The target is MraZ from Sphingomonadales, the transcriptional repressor of the division and cell wall gene cluster. The modelled site spans strands and loops that mix charged and hydrophobic side chains.

Target sequence: MSGDIIFSGNGICVADGKGRFALPLDMRKAVKASSGENRLCLTIHTQLPCAIGFGLSHKQWLESQVLEMERAARDRGESFDAEAEREARFADMEDLNFDDGGRFIMPPDIRDMMGITDAIVFVGTSRHIQMWDPQSLLDSEGRSPRVRHAVQRFLAERAAGGGK

Starting design, an 80-residue helical minibinder: PTILERYREALRQFRAEIAAENFARAKELYQEGNRLKNAFEEKIENGEATEEQIAEFEALDDEHFDLFQEYSKKKRRAEQ

Predicted structure:
Amino acid sequence: MSGDIIFSGNGICVADGKGRFALPLDMRKAVKASSGENRLCLTIHTQLPCAIGFGLSHKQWLESQVLEMERAARDRGESFDAEAEREARFADMEDLNFDDGGRFIMPPDIRDMMGITDAIVFVGTSRHIQMWDPQSLLDSEGRSPRVRHAVQRFLAERAAGGGK
Amino acid sequence: PTILERYREALRQFRAEIAAENFARAKELYQEGNRLKNAFEEKIENGEATEEQIAEFEALDDEHFDLFQEYSKKKRRAEQ
Repeated sequence: MSGDIIFSGNGICVADGKGRFALPLDMRKAVKASSGENRLCLTIHTQLPCAIGFGLSHKQWLESQVLEMERAARDRGESFDAEAEREARFADMEDLNFDDGGRFIMPPDIRDMMGITDAIVFVGTSRHIQMWDPQSLLDSEGRSPRVRHAVQRFLAERAAGGGK
Repeated sequence: PTILERYREALRQFRAEIAAENFARAKELYQEGNRLKNAFEEKIENGEATEEQIAEFEALDDEHFDLFQEYSKKKRRAEQ
């Protein structure tokens, strides 16, 4: 399998009655291809108020990047603390299992920190999947106008009593 | 046997094979469970299931999810 798994597309998921969220079909296939199993690696974005998910090959790629950073610094005669970099990247990662329907439990601490209650907006951004509370996405700057429009429609429909 | 009876039995066997760490057989039973789940969901979609049957199905589906979490953790640990 190629090491160039790409995460693309978007989707919105409402948690089921047991608090389970489901990865959109194309994203669950990409994560499975990356991990070789139904294993989602999850952490918190360092700059945006969202969680990020990816597969095992991206985790392995991150480690290779630390080694490359160390080699590059050495080639320039610069110091580089590889152990500190590994801590920053890997200490807070958590691996989750999802079933064949893509269902998983979001860790409660990540949910709370990201303001996620009963809905997740999934946004593929190549190397990872962003996972947003819908309102947090709209309160942030940026994101694709098309994604923002879909989220606005979703929230408007819920406010109107959606599907009554 | 009915679809729900077969699903219940597949999950009982799945649980047993997980406990015995027979992971290849457990995986087969998980996939049999998936096929039975899909078959019953078709009955729901067609209006062919009672409320009581749907409630039992939802409980079995919850068990199916939980058992897969247990299977995945045990399998990963055994492969370390």

Binder helix 3 runs past target Lys18, Arg20, Arg39 and the segment from Asn97 to Ile105, while helix 2 meets target Asp100. All structures and outcomes are computed, not measured in an assay. Each mutant is made from the baseline, the best design so far, and its substitutions are carried forward only where stated.

## Mutant 1

The p.Phe68Val mutant should bind the target less avidly than the baseline. Binder Phe68, in helix 3, rests against target Phe98 and Asp99, whereas valine makes no lasting contact. It is probably too short to reach them.

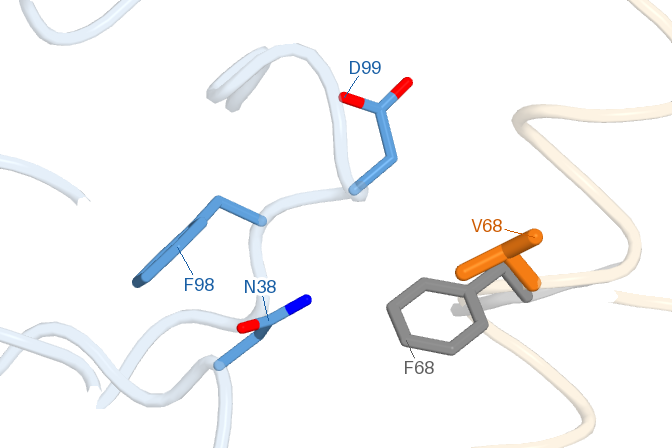
The p.Phe68Val substitution near target Asn38, Phe98 and Asp99, with the old side chain gray, the new one orange and target residues blue. Dashes in these pictures mark polar contacts in a single prediction; the text follows the consensus of the predictions, so the two can differ.

## Mutant 2

For p.Phe65Val/p.Gln69Phe, the prediction is a large loss in affinity. In helix 3, Phe65 nestles among target Arg20, Asp99, Arg103, Phe104 and Ile105, and binder Gln69 hydrogen-bonds to the backbone of target Asn97. The mutant cannot be placed reliably on the target. Valine may underfill the ring's space, and phenylalanine cannot replace a side-chain hydrogen bond.

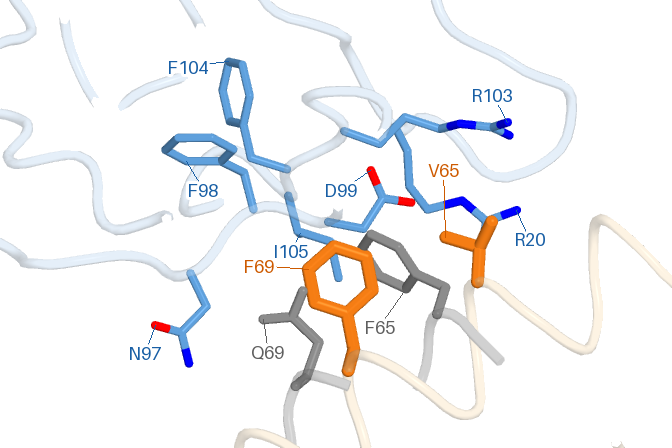
The p.Phe65Val/p.Gln69Phe pair near target Arg20, Asn97, Phe104 and Ile105.

## Mutant 3

Consider p.Asp62Glu/p.Phe65Met, which is expected to worsen binding sharply. Binder Asp62, one helical turn from Phe65, forms salt bridges with target Lys18 and Arg20. Glutamate keeps the charge but adds length, and methionine is hydrophobic but lacks a flat ring. No dependable complex emerges, suggesting that shape matters at one or both positions.

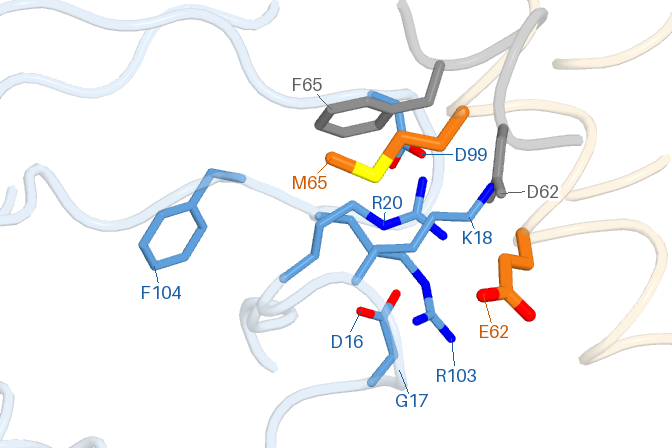
The p.Asp62Glu/p.Phe65Met pair near target Lys18, Arg20, Arg103 and Phe104.

## Mutant 4

The binder receives p.Glu21Gly, and the computed outcome for binding is essentially no change. Neither residue at this loop position touches the target steadily, which may explain the tolerance. Binder Phe68 gains a contact with target Asn38, to no evident benefit.

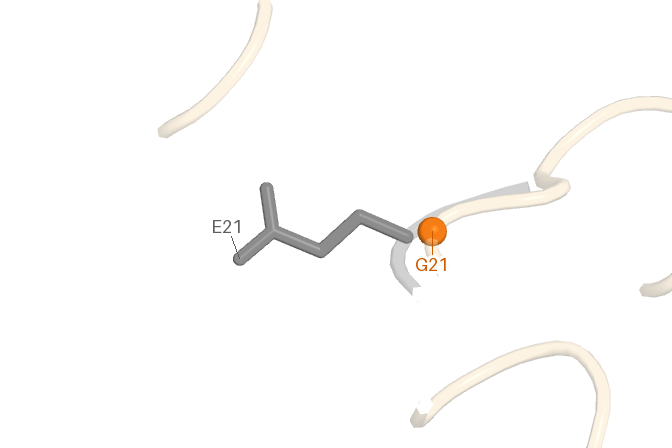
The p.Glu21Gly substitution, with no target residue close enough to draw.

## Mutant 5

The p.Phe65Leu/p.Arg76Ala mutant should bind far less avidly than the baseline. Binder Arg76, late in helix 3, lies against target Arg39 and hydrogen-bonds to Asn97. Alanine lacks that reach and polarity, while leucine may imitate the Phe65 ring poorly. Either could explain why the mutant has no well-defined placement.

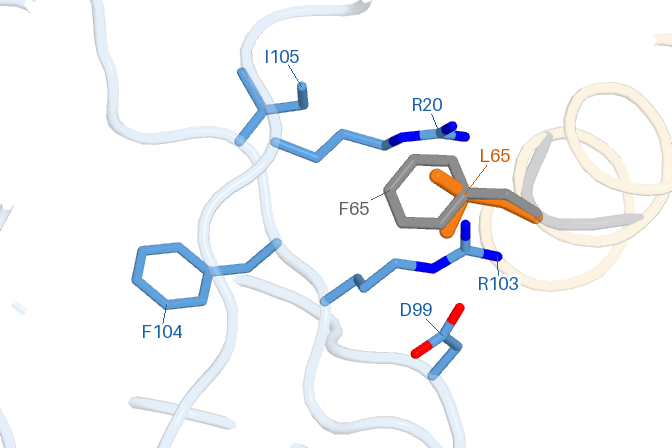
The p.Phe65Leu substitution, overlaid on the earlier design's pose, near target Arg20, Phe104 and Ile105.

## Mutant 6

The modelled verdict on p.Tyr30Leu/p.Phe65Ala is a large loss in affinity. Binder Tyr30, in helix 2, leans on target Asp100 and hydrogen-bonds to its backbone. Leucine has no hydroxyl, and alanine would leave most of the Phe65 space empty. The resulting complex is too uncertain for its contacts to be read.

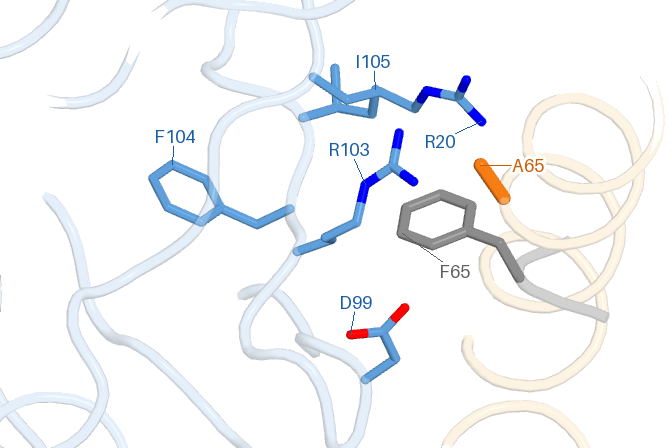
The p.Phe65Ala substitution near target Arg20, Asp99, Arg103, Phe104 and Ile105.

## Mutant 7

Consider p.Asp61Glu/p.Asp62Leu, which is predicted to worsen binding greatly. These helix 3 aspartates form salt bridges, Asp61 with target Arg103 and Asp62 with target Lys18 and Arg20. One acid is lengthened and the other removed. Placement becomes unreliable although binder Phe65 remains, suggesting that the ring needs support from the neighbouring charge pairs.

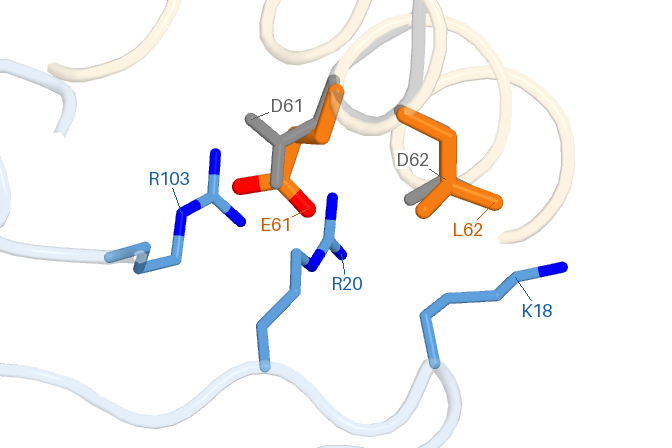
The p.Asp61Glu/p.Asp62Leu pair, overlaid on the earlier design's pose, near target Lys18, Arg20 and Arg103.

## Mutant 8

The binder receives p.Lys27Glu/p.Leu36Asn, and the predicted outcome for binding is a large improvement. Neither helix 2 position contacts the target steadily before or after, so the contacts do not explain the gain. A more negative binder might suit the site's basic residues, but neither substitution is tested alone. This mutant becomes the baseline.

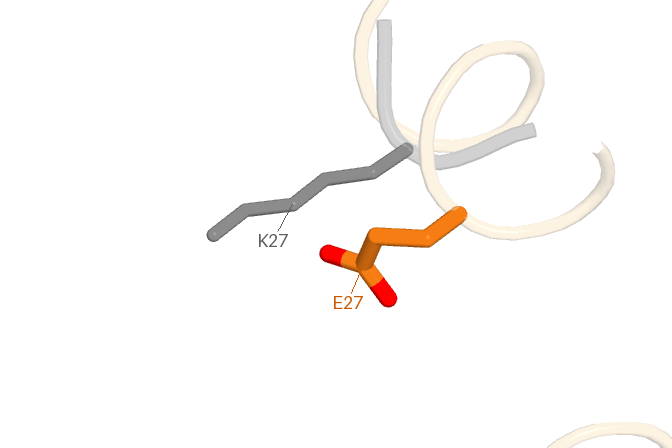
The p.Lys27Glu substitution, with no target residue near enough to show.

## Mutant 9

The p.Phe65Val/p.Asp66Ala mutant should bind much less avidly than the new baseline. Binder Asp66, in helix 3, has no persistent target partner, whereas Phe65 sits at the centre of the interface. Loss of the ring is thus the likelier reason that no credible complex is obtained, although Asp66 may contribute indirectly.

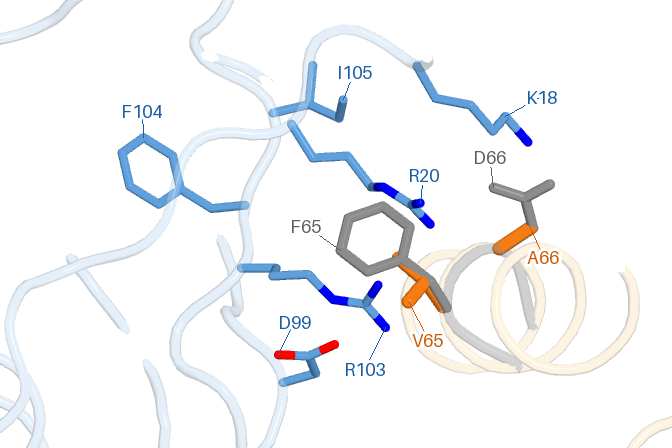
The p.Phe65Val/p.Asp66Ala pair, overlaid on the earlier design's pose, near target Lys18, Arg20 and Phe104.

## Mutant 10

For p.Ser72Asp/p.Arg76Met, the expectation is a large loss in affinity. In helix 3, Asp72 keeps serine's contact with target Asn97 and adds a hydrogen bond, but brings negative charge near target Glu37. Binder Met76 still touches target Arg39 but gives up arginine's contact with Asp95 and hydrogen bond to Asn97. Binder Gln69 also loses its bond to the target backbone. Repulsion and lost contacts plausibly outweigh the new bond.

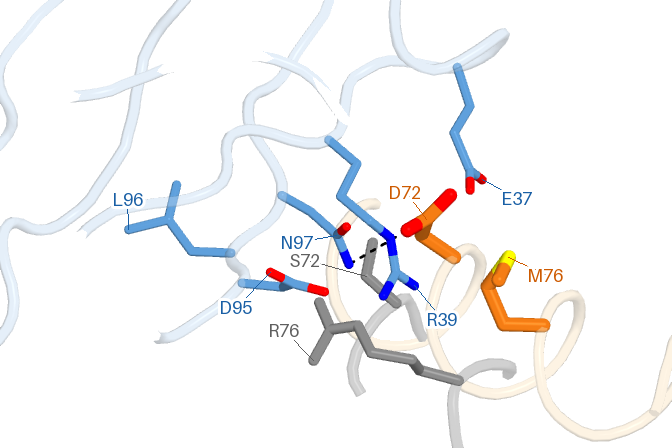
The p.Ser72Asp/p.Arg76Met pair near target Glu37, Arg39, Asp95 and Asn97.

## Mutant 11

Consider p.Gln69Met, which is expected to improve binding. This helix 3 position trades its hydrogen bond to the target Asn97 backbone for packing against Asn97, Phe98 and Asp99. Binder Arg76 also gains a salt bridge with target Glu37. A flexible nonpolar chain seems to fit this stretch better than an amide, and the substitution joins the baseline.

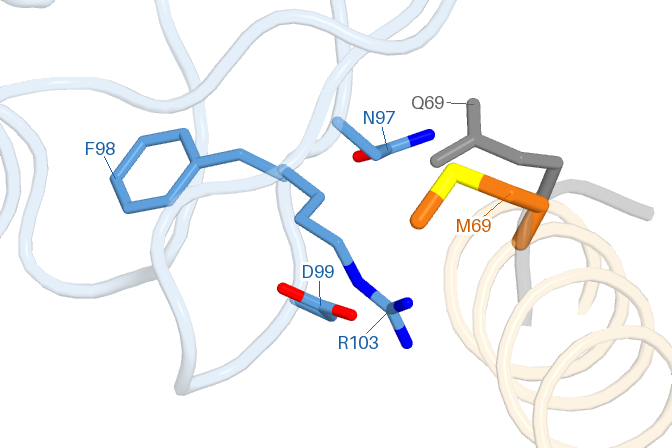
The p.Gln69Met substitution near target Asn97, Phe98, Asp99 and Arg103.

## Mutant 12

The binder receives p.Lys37Ile/p.Ser72Phe, and the computed outcome for binding is a steep decline. In helix 2, Ile37 removes a positive charge near target Arg103 but makes no steady contact itself. Binder Phe72 reaches target Asn38 as well as Asn97, yet binder Phe68 and Arg76 lose their packing against target Phe98 and Arg39, respectively. The bulky ring may displace its neighbours.

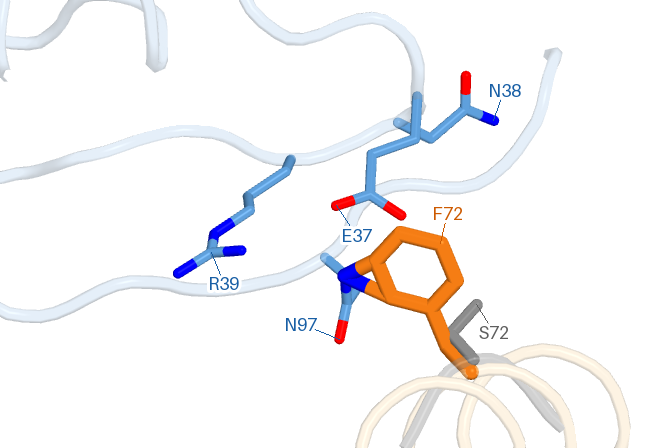
The p.Ser72Phe substitution near target Glu37, Asn38, Arg39 and Asn97.

## Mutant 13

The p.Asp61Leu/p.Phe65Gln mutant should bind far less avidly than the baseline. It removes the acid paired with target Arg103 and substitutes a polar amide for the ring lying against target Phe104 and Ile105. Both changes seem ill suited to those partners, and the binder's position is left unresolved.

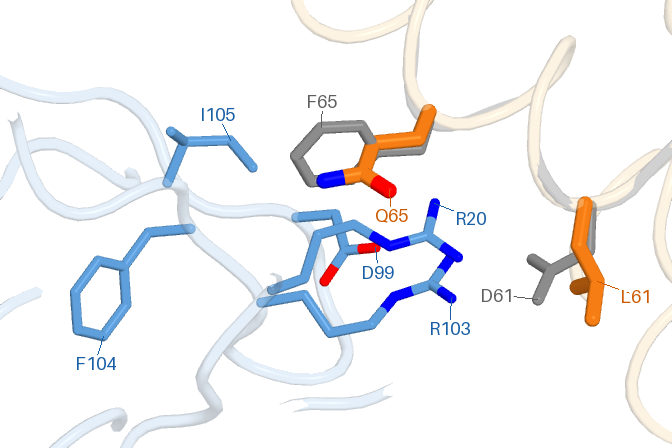
The p.Asp61Leu/p.Phe65Gln pair, overlaid on the earlier design's pose, near target Arg103, Phe104 and Ile105.

## Mutant 14

The prediction for p.Gln31His/p.Asp61Ser is a large loss in affinity. In the current baseline, Gln31 of helix 2 hydrogen-bonds to target Asp100. Histidine may not reproduce that geometry, and serine cannot form the salt bridge to target Arg103. No trustworthy arrangement results, and the two effects cannot be separated.

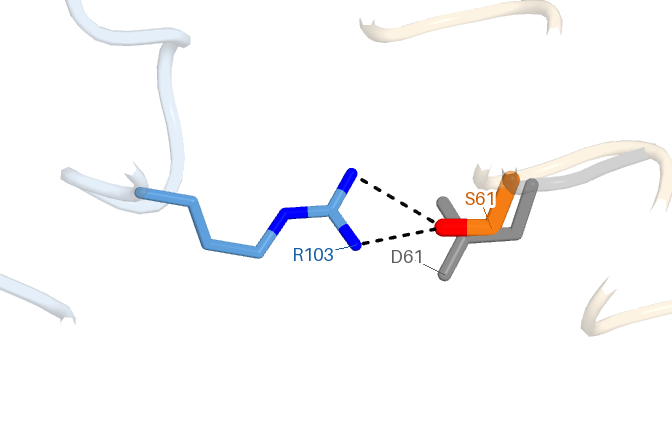
The p.Asp61Ser substitution near target Arg103.

## Mutant 15

Consider p.Tyr30Lys/p.Lys37Ile, which is modelled to worsen binding severely. Binder Lys30 forms a salt bridge with target Asp100, but tyrosine's packing and backbone hydrogen bond disappear, as does the bond from binder Gln31. Binder Ile37 again finds no steady partner. A charge pair may be a poor exchange for tyrosine's fit, or Lys37 may help despite lying near target Arg103.

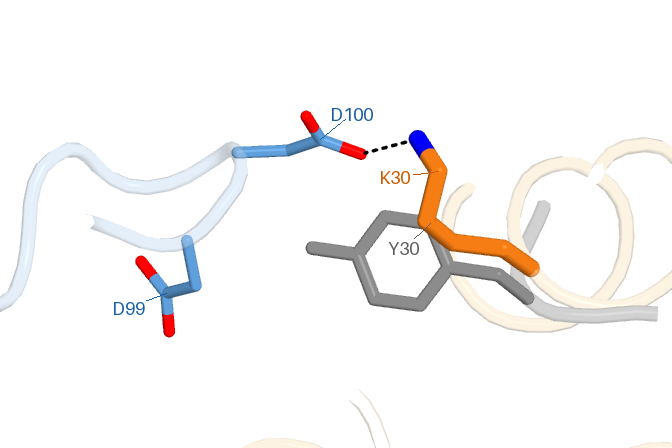
The p.Tyr30Lys substitution near target Asp99 and Asp100.

## Mutant 16

The binder receives p.Phe68Leu/p.Ser72Ala, and the predicted outcome for binding is an improvement. Binder Leu68 keeps contact with target Asp99 but not Phe98, and binder Ala72 still touches target Asn97. Binder Tyr30 gains a hydrogen bond to target Asp100 as Gln31 loses its own, while binder Met69 and Arg76 part from target Phe98 and Glu37, respectively. These mixed shifts do not clearly explain the gain. Leucine and alanine both favor helices and may steady helix 3, and both are retained.

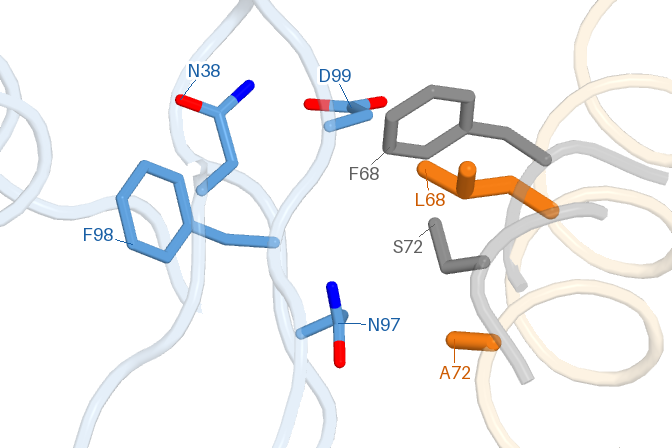
The p.Phe68Leu/p.Ser72Ala pair near target Asn38, Asn97, Phe98 and Asp99.

## Final design and target preferences

The best design overall is mutant 16, which carries p.Lys27Glu/p.Leu36Asn/p.Phe68Leu/p.Gln69Met/p.Ser72Ala. Its interface is modelled with confidence, and it is predicted to bind far better than the starting design.

Final sequence: PTILERYREALRQFRAEIAAENFARAEELYQEGNRNKNAFEEKIENGEATEEQIAEFEALDDEHFDLLMEYAKKKRRAEQ

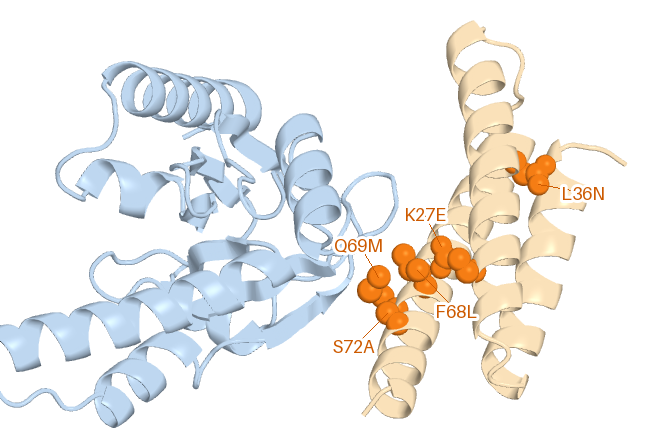
The final complex, with the target pale blue, the binder pale orange and side chains that differ from the start as orange spheres.

The predictions favor an interface centred on binder Phe65, its ring set against target Phe104, Ile105 and the surrounding charged side chains. Beside it, binder Asp61 and Asp62 supply short acids for target Arg103, Lys18 and Arg20, while binder Tyr30 and Asn34 hydrogen-bond to target Asp100. Every mutant altering position 30, 61, 62 or 65 fares far worse, so these are best preserved, although none is changed alone.

Further along binder helix 3, the predictions favor flexible, nonpolar methionine at 69, leucine at 68 together with small alanine at 72, and a retained Arg76 reaching target Asn97. Away from the interface, they favor binder Glu27 and Asn36 as a pair. They argue against shortening position 68 to valine and, on the evidence of double mutants only, against acidic or bulky residues at 72 and isoleucine at 37.